# A helical minibinder against the fructose transporter subunit IIB

A phenylalanine projects from a helix at the binding site on the target, subunit IIB of a bacterial PTS fructose transporter. Around it lie a methionine, a histidine and a glutamate from the same helix, a short preceding loop, and part of a more distant helix. The binder is a 66-residue miniprotein. All structures are models, and every effect on binding is predicted from them rather than measured.

Target sequence: MKIIAATGCPTGIAHTFMAKEALEEEAKKQGLTIKVETHGQEGVQNELTATDIAEADGVIIAADKDVHAERFAGKRVINVPVTRGIKDPAALIPQLLIKRHR

Starting binder sequence: SRARAERMGRILRHLPRAGAEDREREARQVLEALSEEERRAMLREVRKLRNPGWIRAFRRVYREMQ

In silico complex, binder last:
Amino acid sequence: MKIIAATGCPTGIAHTFMAKEALEEEAKKQGLTIKVETHGQEGVQNELTATDIAEADGVIIAADKDVHAERFAGKRVINVPVTRGIKDPAALIPQLLIKRHR
Amino acid sequence: SRARAERMGRILRHLPRAGAEDREREARQVLEALSEEERRAMLREVRKLRNPGWIRAFRRVYREMQ
């Protein structure tokens, strides 16, 4: 199972990284593959490719800024504030699985 | 723990270059996102920086949050 994510914060550069780290740590604990793109004041890092998006089983957006979510049309998307990605990543990943059966 | 200390160090390495007010703003955002146990670990890790401005910012903000 492959998950992709985008994090970003318009005012706190550390928040973007903290959300990325929290999501990566949780995916590792659950044995999941994840790729996280970050949106900082210096631009986009680790940008998701069209192949990454096509292969993904679900998307987590943990951002307080526009991350161009139209790219994820047709995918299961969980969209939360960056602080939810930092503080409670374990609650986010299961939500992708629940809606997949419908 | 060692894993917690390593995480705090990685966060610190992502801090921007900043003036005094910006350092306090960034430190506050970091500490507000952490649990109390993690905040204490962060304060221990920030001492390892050789940057007095960041050390002072984290210490000042942490004290204000108490």

Initially, the binder's first helix meets target Ile13, Phe17, Met18 and Glu21. Its second helix runs from the target's Thr11–Ile13 loop past His15 and Met18 to Ile86 and Lys87. All substitutions are in the binder, and each variant is compared with the parent sequence, meaning the best design up to that point.

## 1. His14Leu and Leu34Met

Together, His14Leu and Leu34Met appear detrimental to predicted binding. In the parent, His14 in the first helix rests on target Phe17, and Leu34, just past the second helix, rests on target Met18. The variant cannot be placed reliably on the target, so neither change can be singled out. Both are discarded.

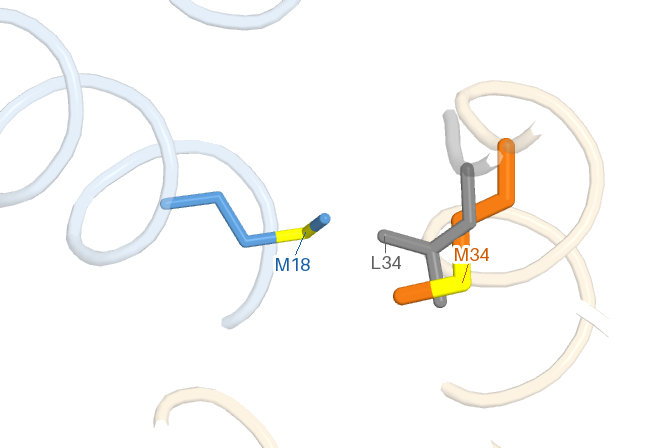
Leu34Met beside target Met18, with the old side chain gray, the new one orange and target residues blue. Throughout, dashed lines are the polar contacts of just the one model drawn; some don't hold up in repeat predictions, and the text doesn't count them.

## 2. Arg10Ala

The Arg10Ala variant's predicted binding falls below that of the parent sequence. Arg10 lies against target Phe17 and forms a salt bridge with target Glu21, whereas alanine merely touches Glu21. Binder Ile11 also loses Phe17, and binder Glu32 loses its backbone hydrogen bond to target Lys87. Arginine's combination of reach and positive charge probably suits this spot, and it is retained.

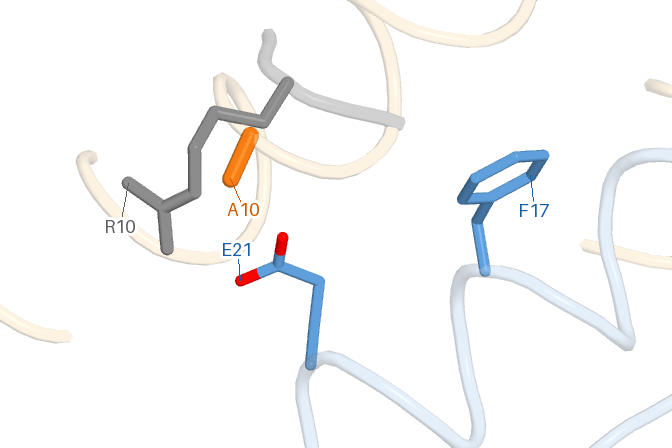
Arg10Ala with target Phe17 and Glu21.

## 3. Arg10Ile and Glu26Phe

Bearing Arg10Ile and Glu26Phe, the binder is predicted to bind far less strongly. In the parent's second helix, Glu26 sits against target Gly12 and hydrogen-bonds to the backbone of target Ile13. Phenylalanine cannot supply that bond, nor can isoleucine replace the Arg10 salt bridge. Either loss could contribute, but the modelled complex is too uncertain to tell.

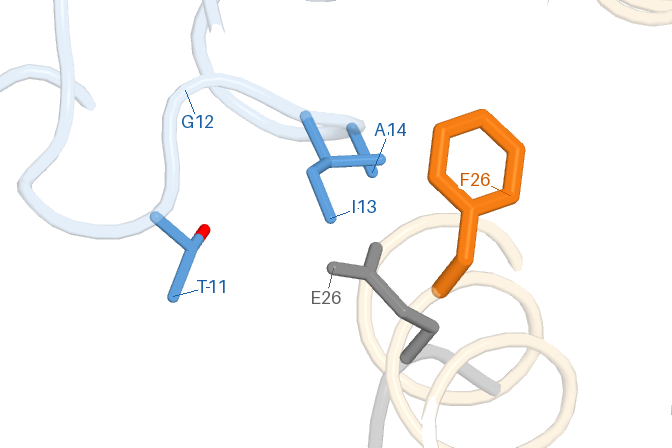
Glu26Phe beside the target segment from Thr11 to Ala14.

## 4. Arg25Thr and Glu26Lys

On our reading of the models, Arg25Thr with Glu26Lys is a large loss for binding. Binder Arg25 only grazes target Thr11 in the parent, while Glu26 engages the loop backbone. Lysine reverses the charge and cannot accept a hydrogen bond, although its effect is not isolated here. No dependable binding mode emerges, and the parent stands.

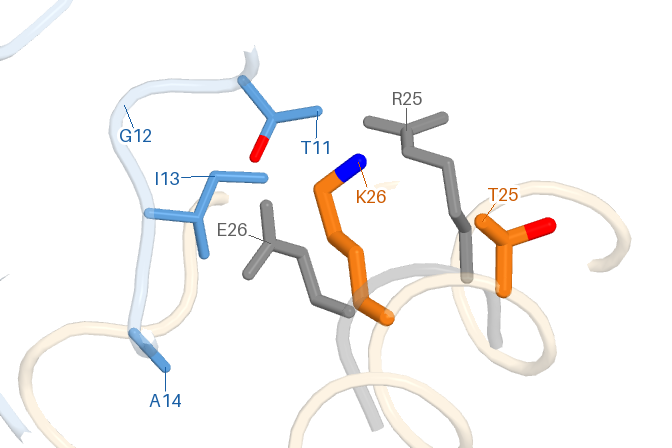
Arg25Thr and Glu26Lys alongside target Thr11, Gly12, Ile13 and Ala14.

## 5. Arg10Trp and Ile11Arg

Arg10Trp combined with Ile11Arg appears highly detrimental to predicted binding. Binder Ile11 normally covers target Phe17 and Met18. The pair puts a charge at that nonpolar position and removes the one facing target Glu21. This mismatch is a plausible cause, though the variant has no trustworthy placement in which to check it.

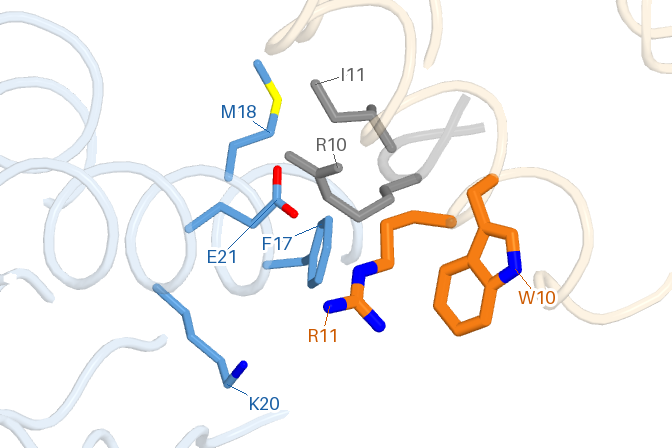
Arg10Trp and Ile11Arg, overlaid on the parent's pose, near target Phe17, Met18, Lys20 and Glu21.

## 6. Pro16Leu and Glu26Lys

The Pro16Leu and Glu26Lys variant's modelled binding parallels that of the parent sequence. Pro16 had touched target Ile13 and Glu26 had held the loop, but neither replacement keeps a steady contact. Binder Gln29 also loses its hydrogen bond to target Thr11. A new salt bridge between binder Arg7 and target Glu25 may compensate. Lys26 is thus tolerated in at least one setting, but the pair is not adopted.

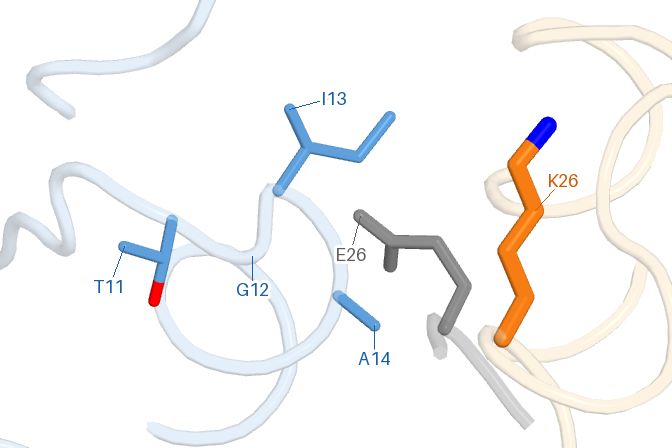
Glu26Lys next to target residues Thr11 through Ala14.

## 7. His14Phe and Glu26Arg

Carrying His14Phe and Glu26Arg, the binder is expected to bind much less strongly. One change alters the ring against target Phe17, and the other puts a long, positive side chain where glutamate met the target loop. With no reliable model of the complex, their effects cannot be separated, and the parent is kept.

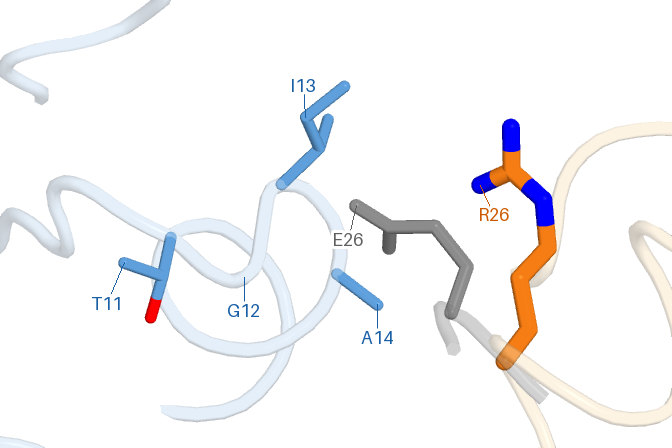
Glu26Arg with target Thr11, Gly12, Ile13 and Ala14.

## 8. Arg4Ile and Leu34Phe

We read Arg4Ile with Leu34Phe as a predicted loss for binding. Binder position 4 has no lasting target contact in either form, and Phe34 meets target Met18 as leucine did. However, binder Ile11, Glu32 and Ala33 lose their respective contacts with target Phe17, Lys87 and Ile86. The bulkier ring may shift the binder, though an indirect effect of Ile4 is also possible.

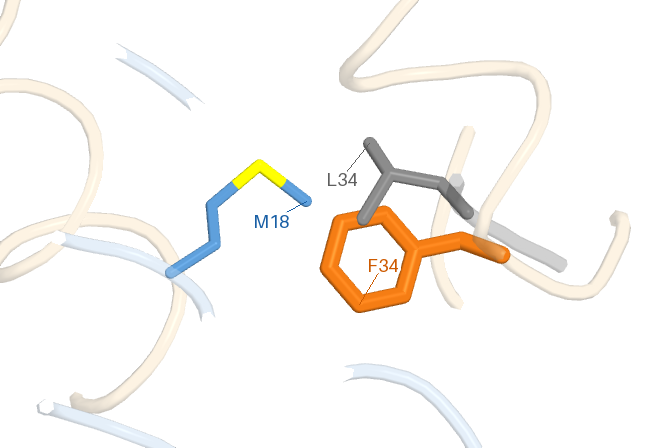
Leu34Phe beside target Met18.

## 9. Glu26Arg and Val30His

Glu26Arg together with Val30His appears severely detrimental to computed binding. Binder Val30, a turn beyond Glu26, makes a compact nonpolar contact with target Met18. A larger, polar histidine may fit poorly there, while arginine removes the hydrogen-bond acceptor facing the loop. The variant's position on the target is unresolved, leaving both explanations tentative.

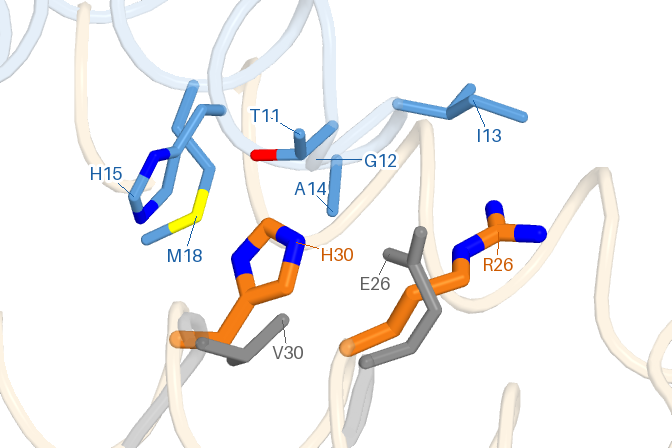
Glu26Arg and Val30His, superimposed on the parent's pose, with target residues Thr11 through His15 and Met18.

## 10. Ala33Val

The Ala33Val variant's predicted binding outperforms that of the parent sequence. At the end of the second helix, alanine reaches only target Ile86, whereas valine also meets target His15, Met18 and Lys87. Its extra methyl groups probably fill space between the two target helices. Binder Arg25 and Glu26 gain packing on target Thr11 and Ile13, respectively, while binder Glu32 loses its bond to Lys87 and Leu34 leaves Met18. This variant becomes the parent sequence.

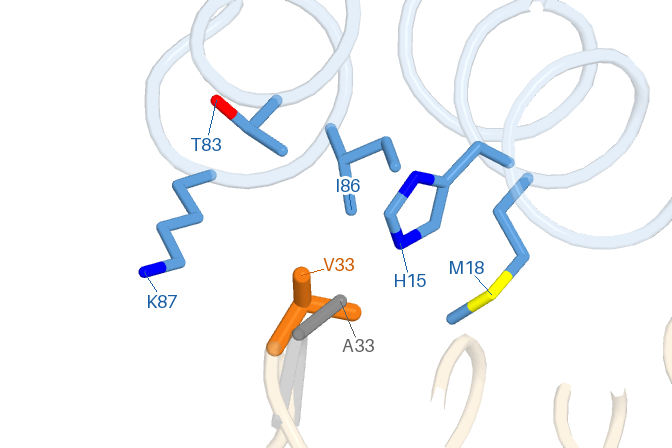
Ala33Val among target His15, Met18, Thr83, Ile86 and Lys87.

## 11. Glu26Met

With the Glu26Met substitution, the binder is predicted to bind less strongly. In the current parent, Glu26 rests on target Gly12 and Ile13 and hydrogen-bonds to the backbone of target Ile13 and Ala14. Methionine maintains none of this, and binder Arg25 also releases target Thr11. New contacts from binder Arg7 to target Ala22 and binder Leu34 to target Met18 seem insufficient to compensate. The carboxylate likely suits the loop's backbone NH groups, so Glu26 stays.

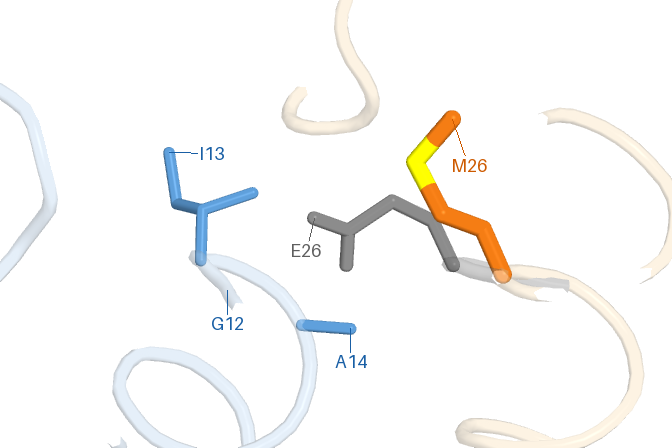
Glu26Met near target Gly12, Ile13 and Ala14.

## 12. Leu12Ala and His14Phe

As we interpret the models, Leu12Ala with His14Phe is a gain for binding. Binder position 12 has no steady target contact before or after. Phe14 keeps histidine's contact with target Phe17 and extends to target Ile13, which binder Ala18 now also touches, while binder Arg25 loses its packing on target Thr11. A nonpolar ring plausibly suits this hydrophobic patch, but Phe14 is not tested alone and fared badly alongside Glu26Arg. Both substitutions enter the parent sequence.

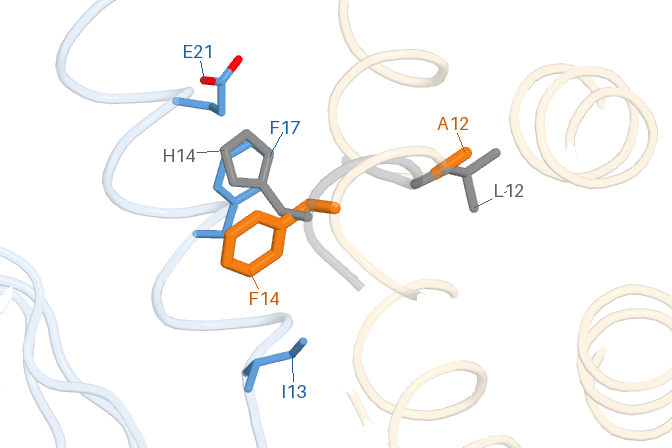
Leu12Ala and His14Phe with target Ile13, Phe17 and Glu21.

## 13. Ala18Ser and Gln29Ala

Ala18Ser plus Gln29Ala appears detrimental to modelled binding. Ser18, in the loop after the binder's first helix, touches target Ile13 as alanine did. Ala29 preserves the packing and backbone hydrogen bond with target His15 but lacks glutamine's hydrogen bond to target Thr11. That is the visible loss, though it need not be the whole cause. The pair is dropped.

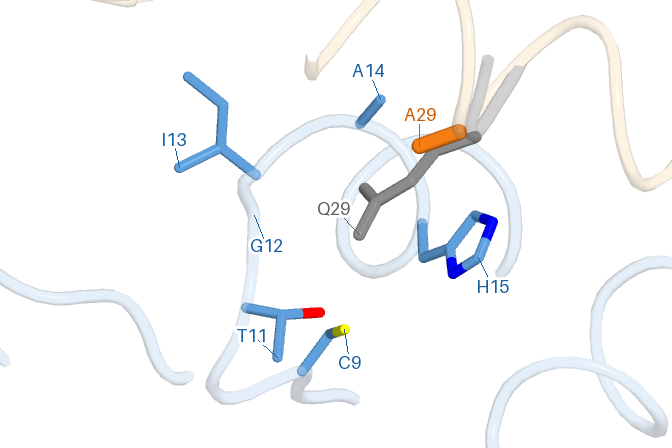
Gln29Ala with target Cys9 and residues Thr11 through His15.

## 14. Ala18Ser and Arg56Ala

The Ala18Ser and Arg56Ala variant's expected binding matches that of the parent sequence. Ser18 still meets target Ile13, and position 56, in the binder's fourth helix, has no steady target contact. Binder Arg10 gains a salt bridge to target Glu25, and binder Leu15 and Gln29 gain contacts with target Ala14. These bring no evident advantage, and the parent is unchanged.

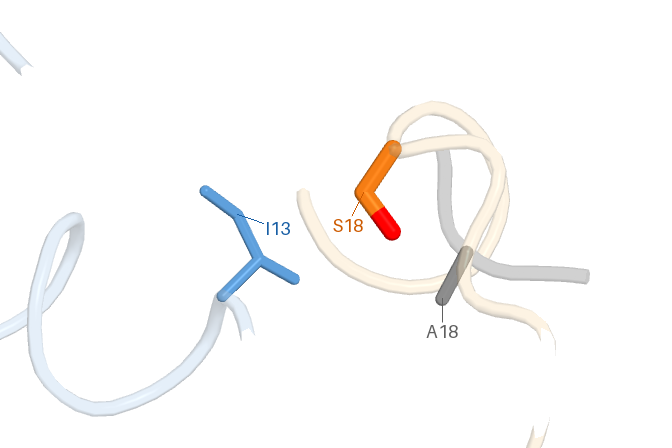
Ala18Ser near target Ile13, with the parent overlaid on the variant's pose.

## 15. Gln29Ala

Bearing Gln29Ala alone, the binder is predicted to bind with about the same strength. The hydrogen bond to target Thr11 again disappears while the contacts with target His15 persist. That bond therefore seems dispensable by itself and cannot fully explain variant 13. The parent keeps Gln29.

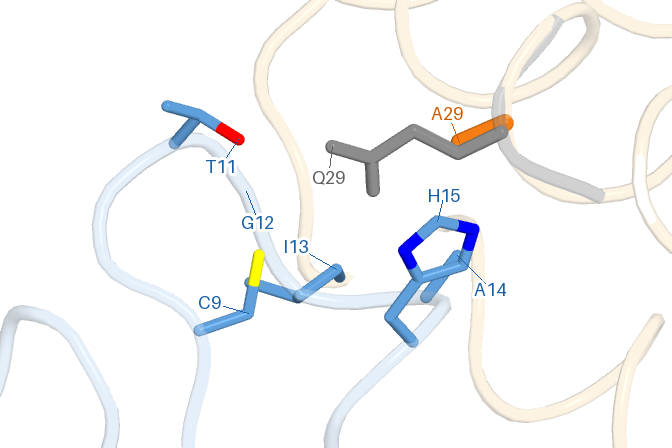
Gln29Ala beside target Cys9, Thr11, Gly12, Ile13, Ala14 and His15.

## 16. Ala18Ser

By our assessment, Ala18Ser alone is neutral for predicted binding. Serine only brushes target Ile13, while binder Gln29 gains hydrogen bonds to the backbone of target Ala14 and His15. These might offset the looser contact, which would fit the setback in variant 13, where the glutamine side chain is absent. Ala18 is retained.

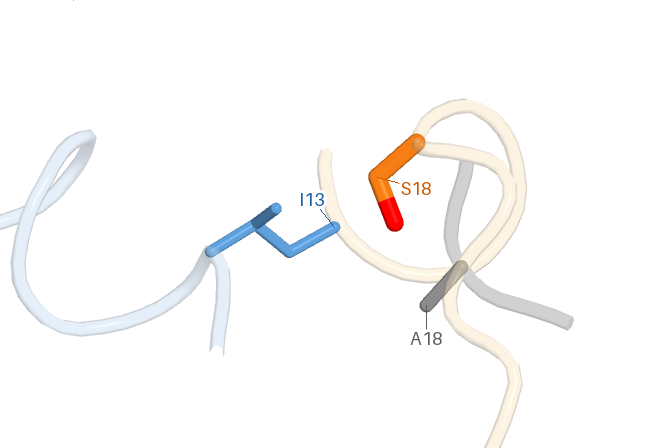
Ala18Ser and target Ile13, with the parent superimposed on the variant's pose.

## 17. Arg56Ala

Arg56Ala appears inconsequential for computed binding. Neither side chain engages the target steadily, consistent with a position outside the interface. The substitution is not carried forward.

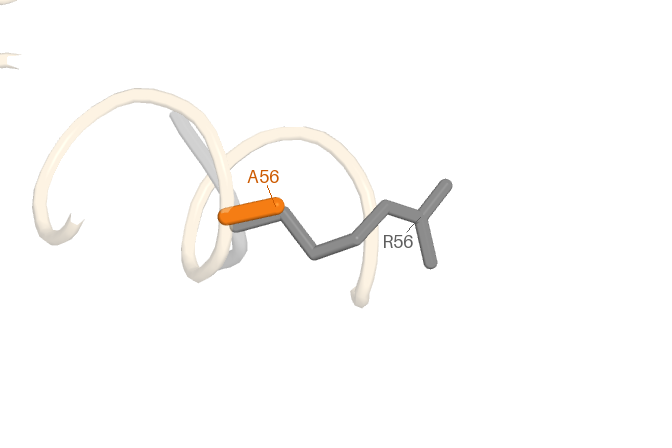
Arg56Ala, with no target residue close enough to be drawn.

## 18. Met8Pro and Phe14His

The Met8Pro and Phe14His variant's predicted binding falls far short of the parent's, and its placement is uncertain. Met8 makes no steady target contact, but proline lacks a backbone NH and may distort the first helix. Histidine also replaces the ring spanning target Ile13 and Phe17. Earlier parents accommodate His14, which casts suspicion on proline without isolating it. Both are rejected.

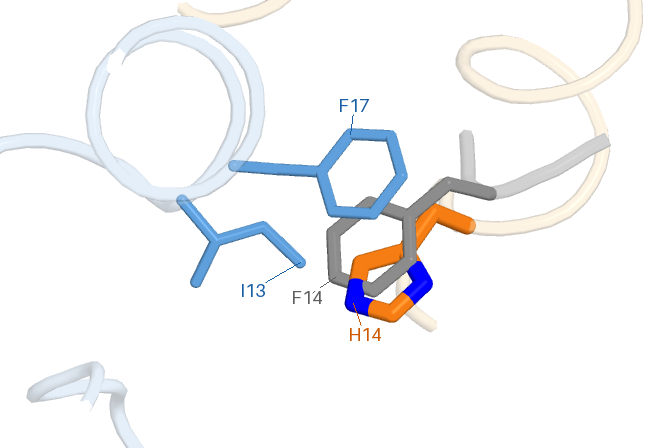
Phe14His with target Ile13 and Phe17.

## 19. Arg23Lys

With Arg23Lys, the binder is expected to bind less strongly. This second-helix position keeps its charge and has no steady target contact in either form. The only interface change is a new contact between binder Leu15 and target Ala14, so the contacts do not explain the result. Arg23 stays.

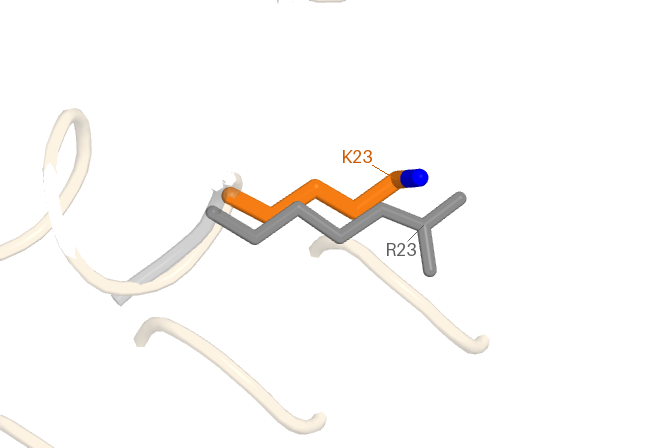
Arg23Lys, with no target residue near enough to appear.

## The resulting design

The best design is variant 12, which carries Leu12Ala, His14Phe and Ala33Val. It is predicted to bind far better than the starting sequence, and its interface is modelled with confidence.

Final binder sequence: SRARAERMGRIARFLPRAGAEDREREARQVLEVLSEEERRAMLREVRKLRNPGWIRAFRRVYREMQ

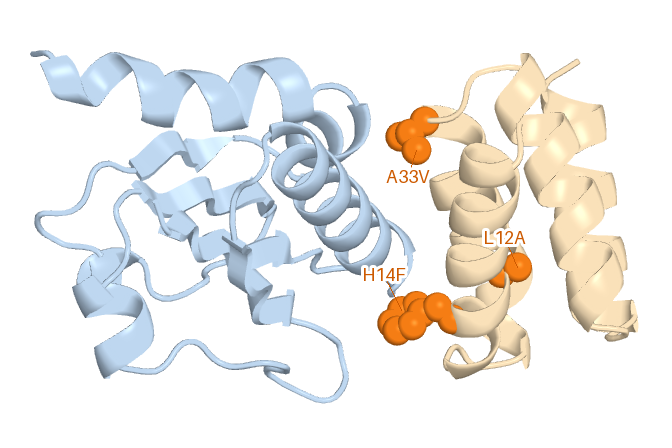
The whole final complex, with the target pale blue, the binder pale orange and side chains that differ from the start as orange spheres.

## What the target asks of a binder

The predictions favor nonpolar cover over target Ile13, Phe17, Met18 and Ile86. Binder Ile11, Phe14 and Ala18 cover the Ile13 and Phe17 side, with Ile11, Val30 and Leu34 around Met18. Valine is preferred to alanine at binder position 33, where it bridges Met18, Ile86 and Lys87. The aromatic ring at position 14 is supported only in combination with Ala12.

Among polar contacts, the models favor binder Arg10 across target Phe17 and Glu21, and binder Glu26 against the backbone of target Ile13 and Ala14. Binder Arg7 adds a salt bridge to target Glu25 but is not tested directly. Binder positions 18, 29 and 56 each tolerate the single change tried, although Ser18 and Ala29 are unfavorable together.

The predictions argue against removing Arg10, replacing Glu26 (tolerated only as lysine alongside Leu16), or exchanging Arg23 for lysine. Evidence from paired substitutions also advises caution with charged or polar residues at positions 11 and 30, a bulky ring at 34, and proline at position 8 in the first helix.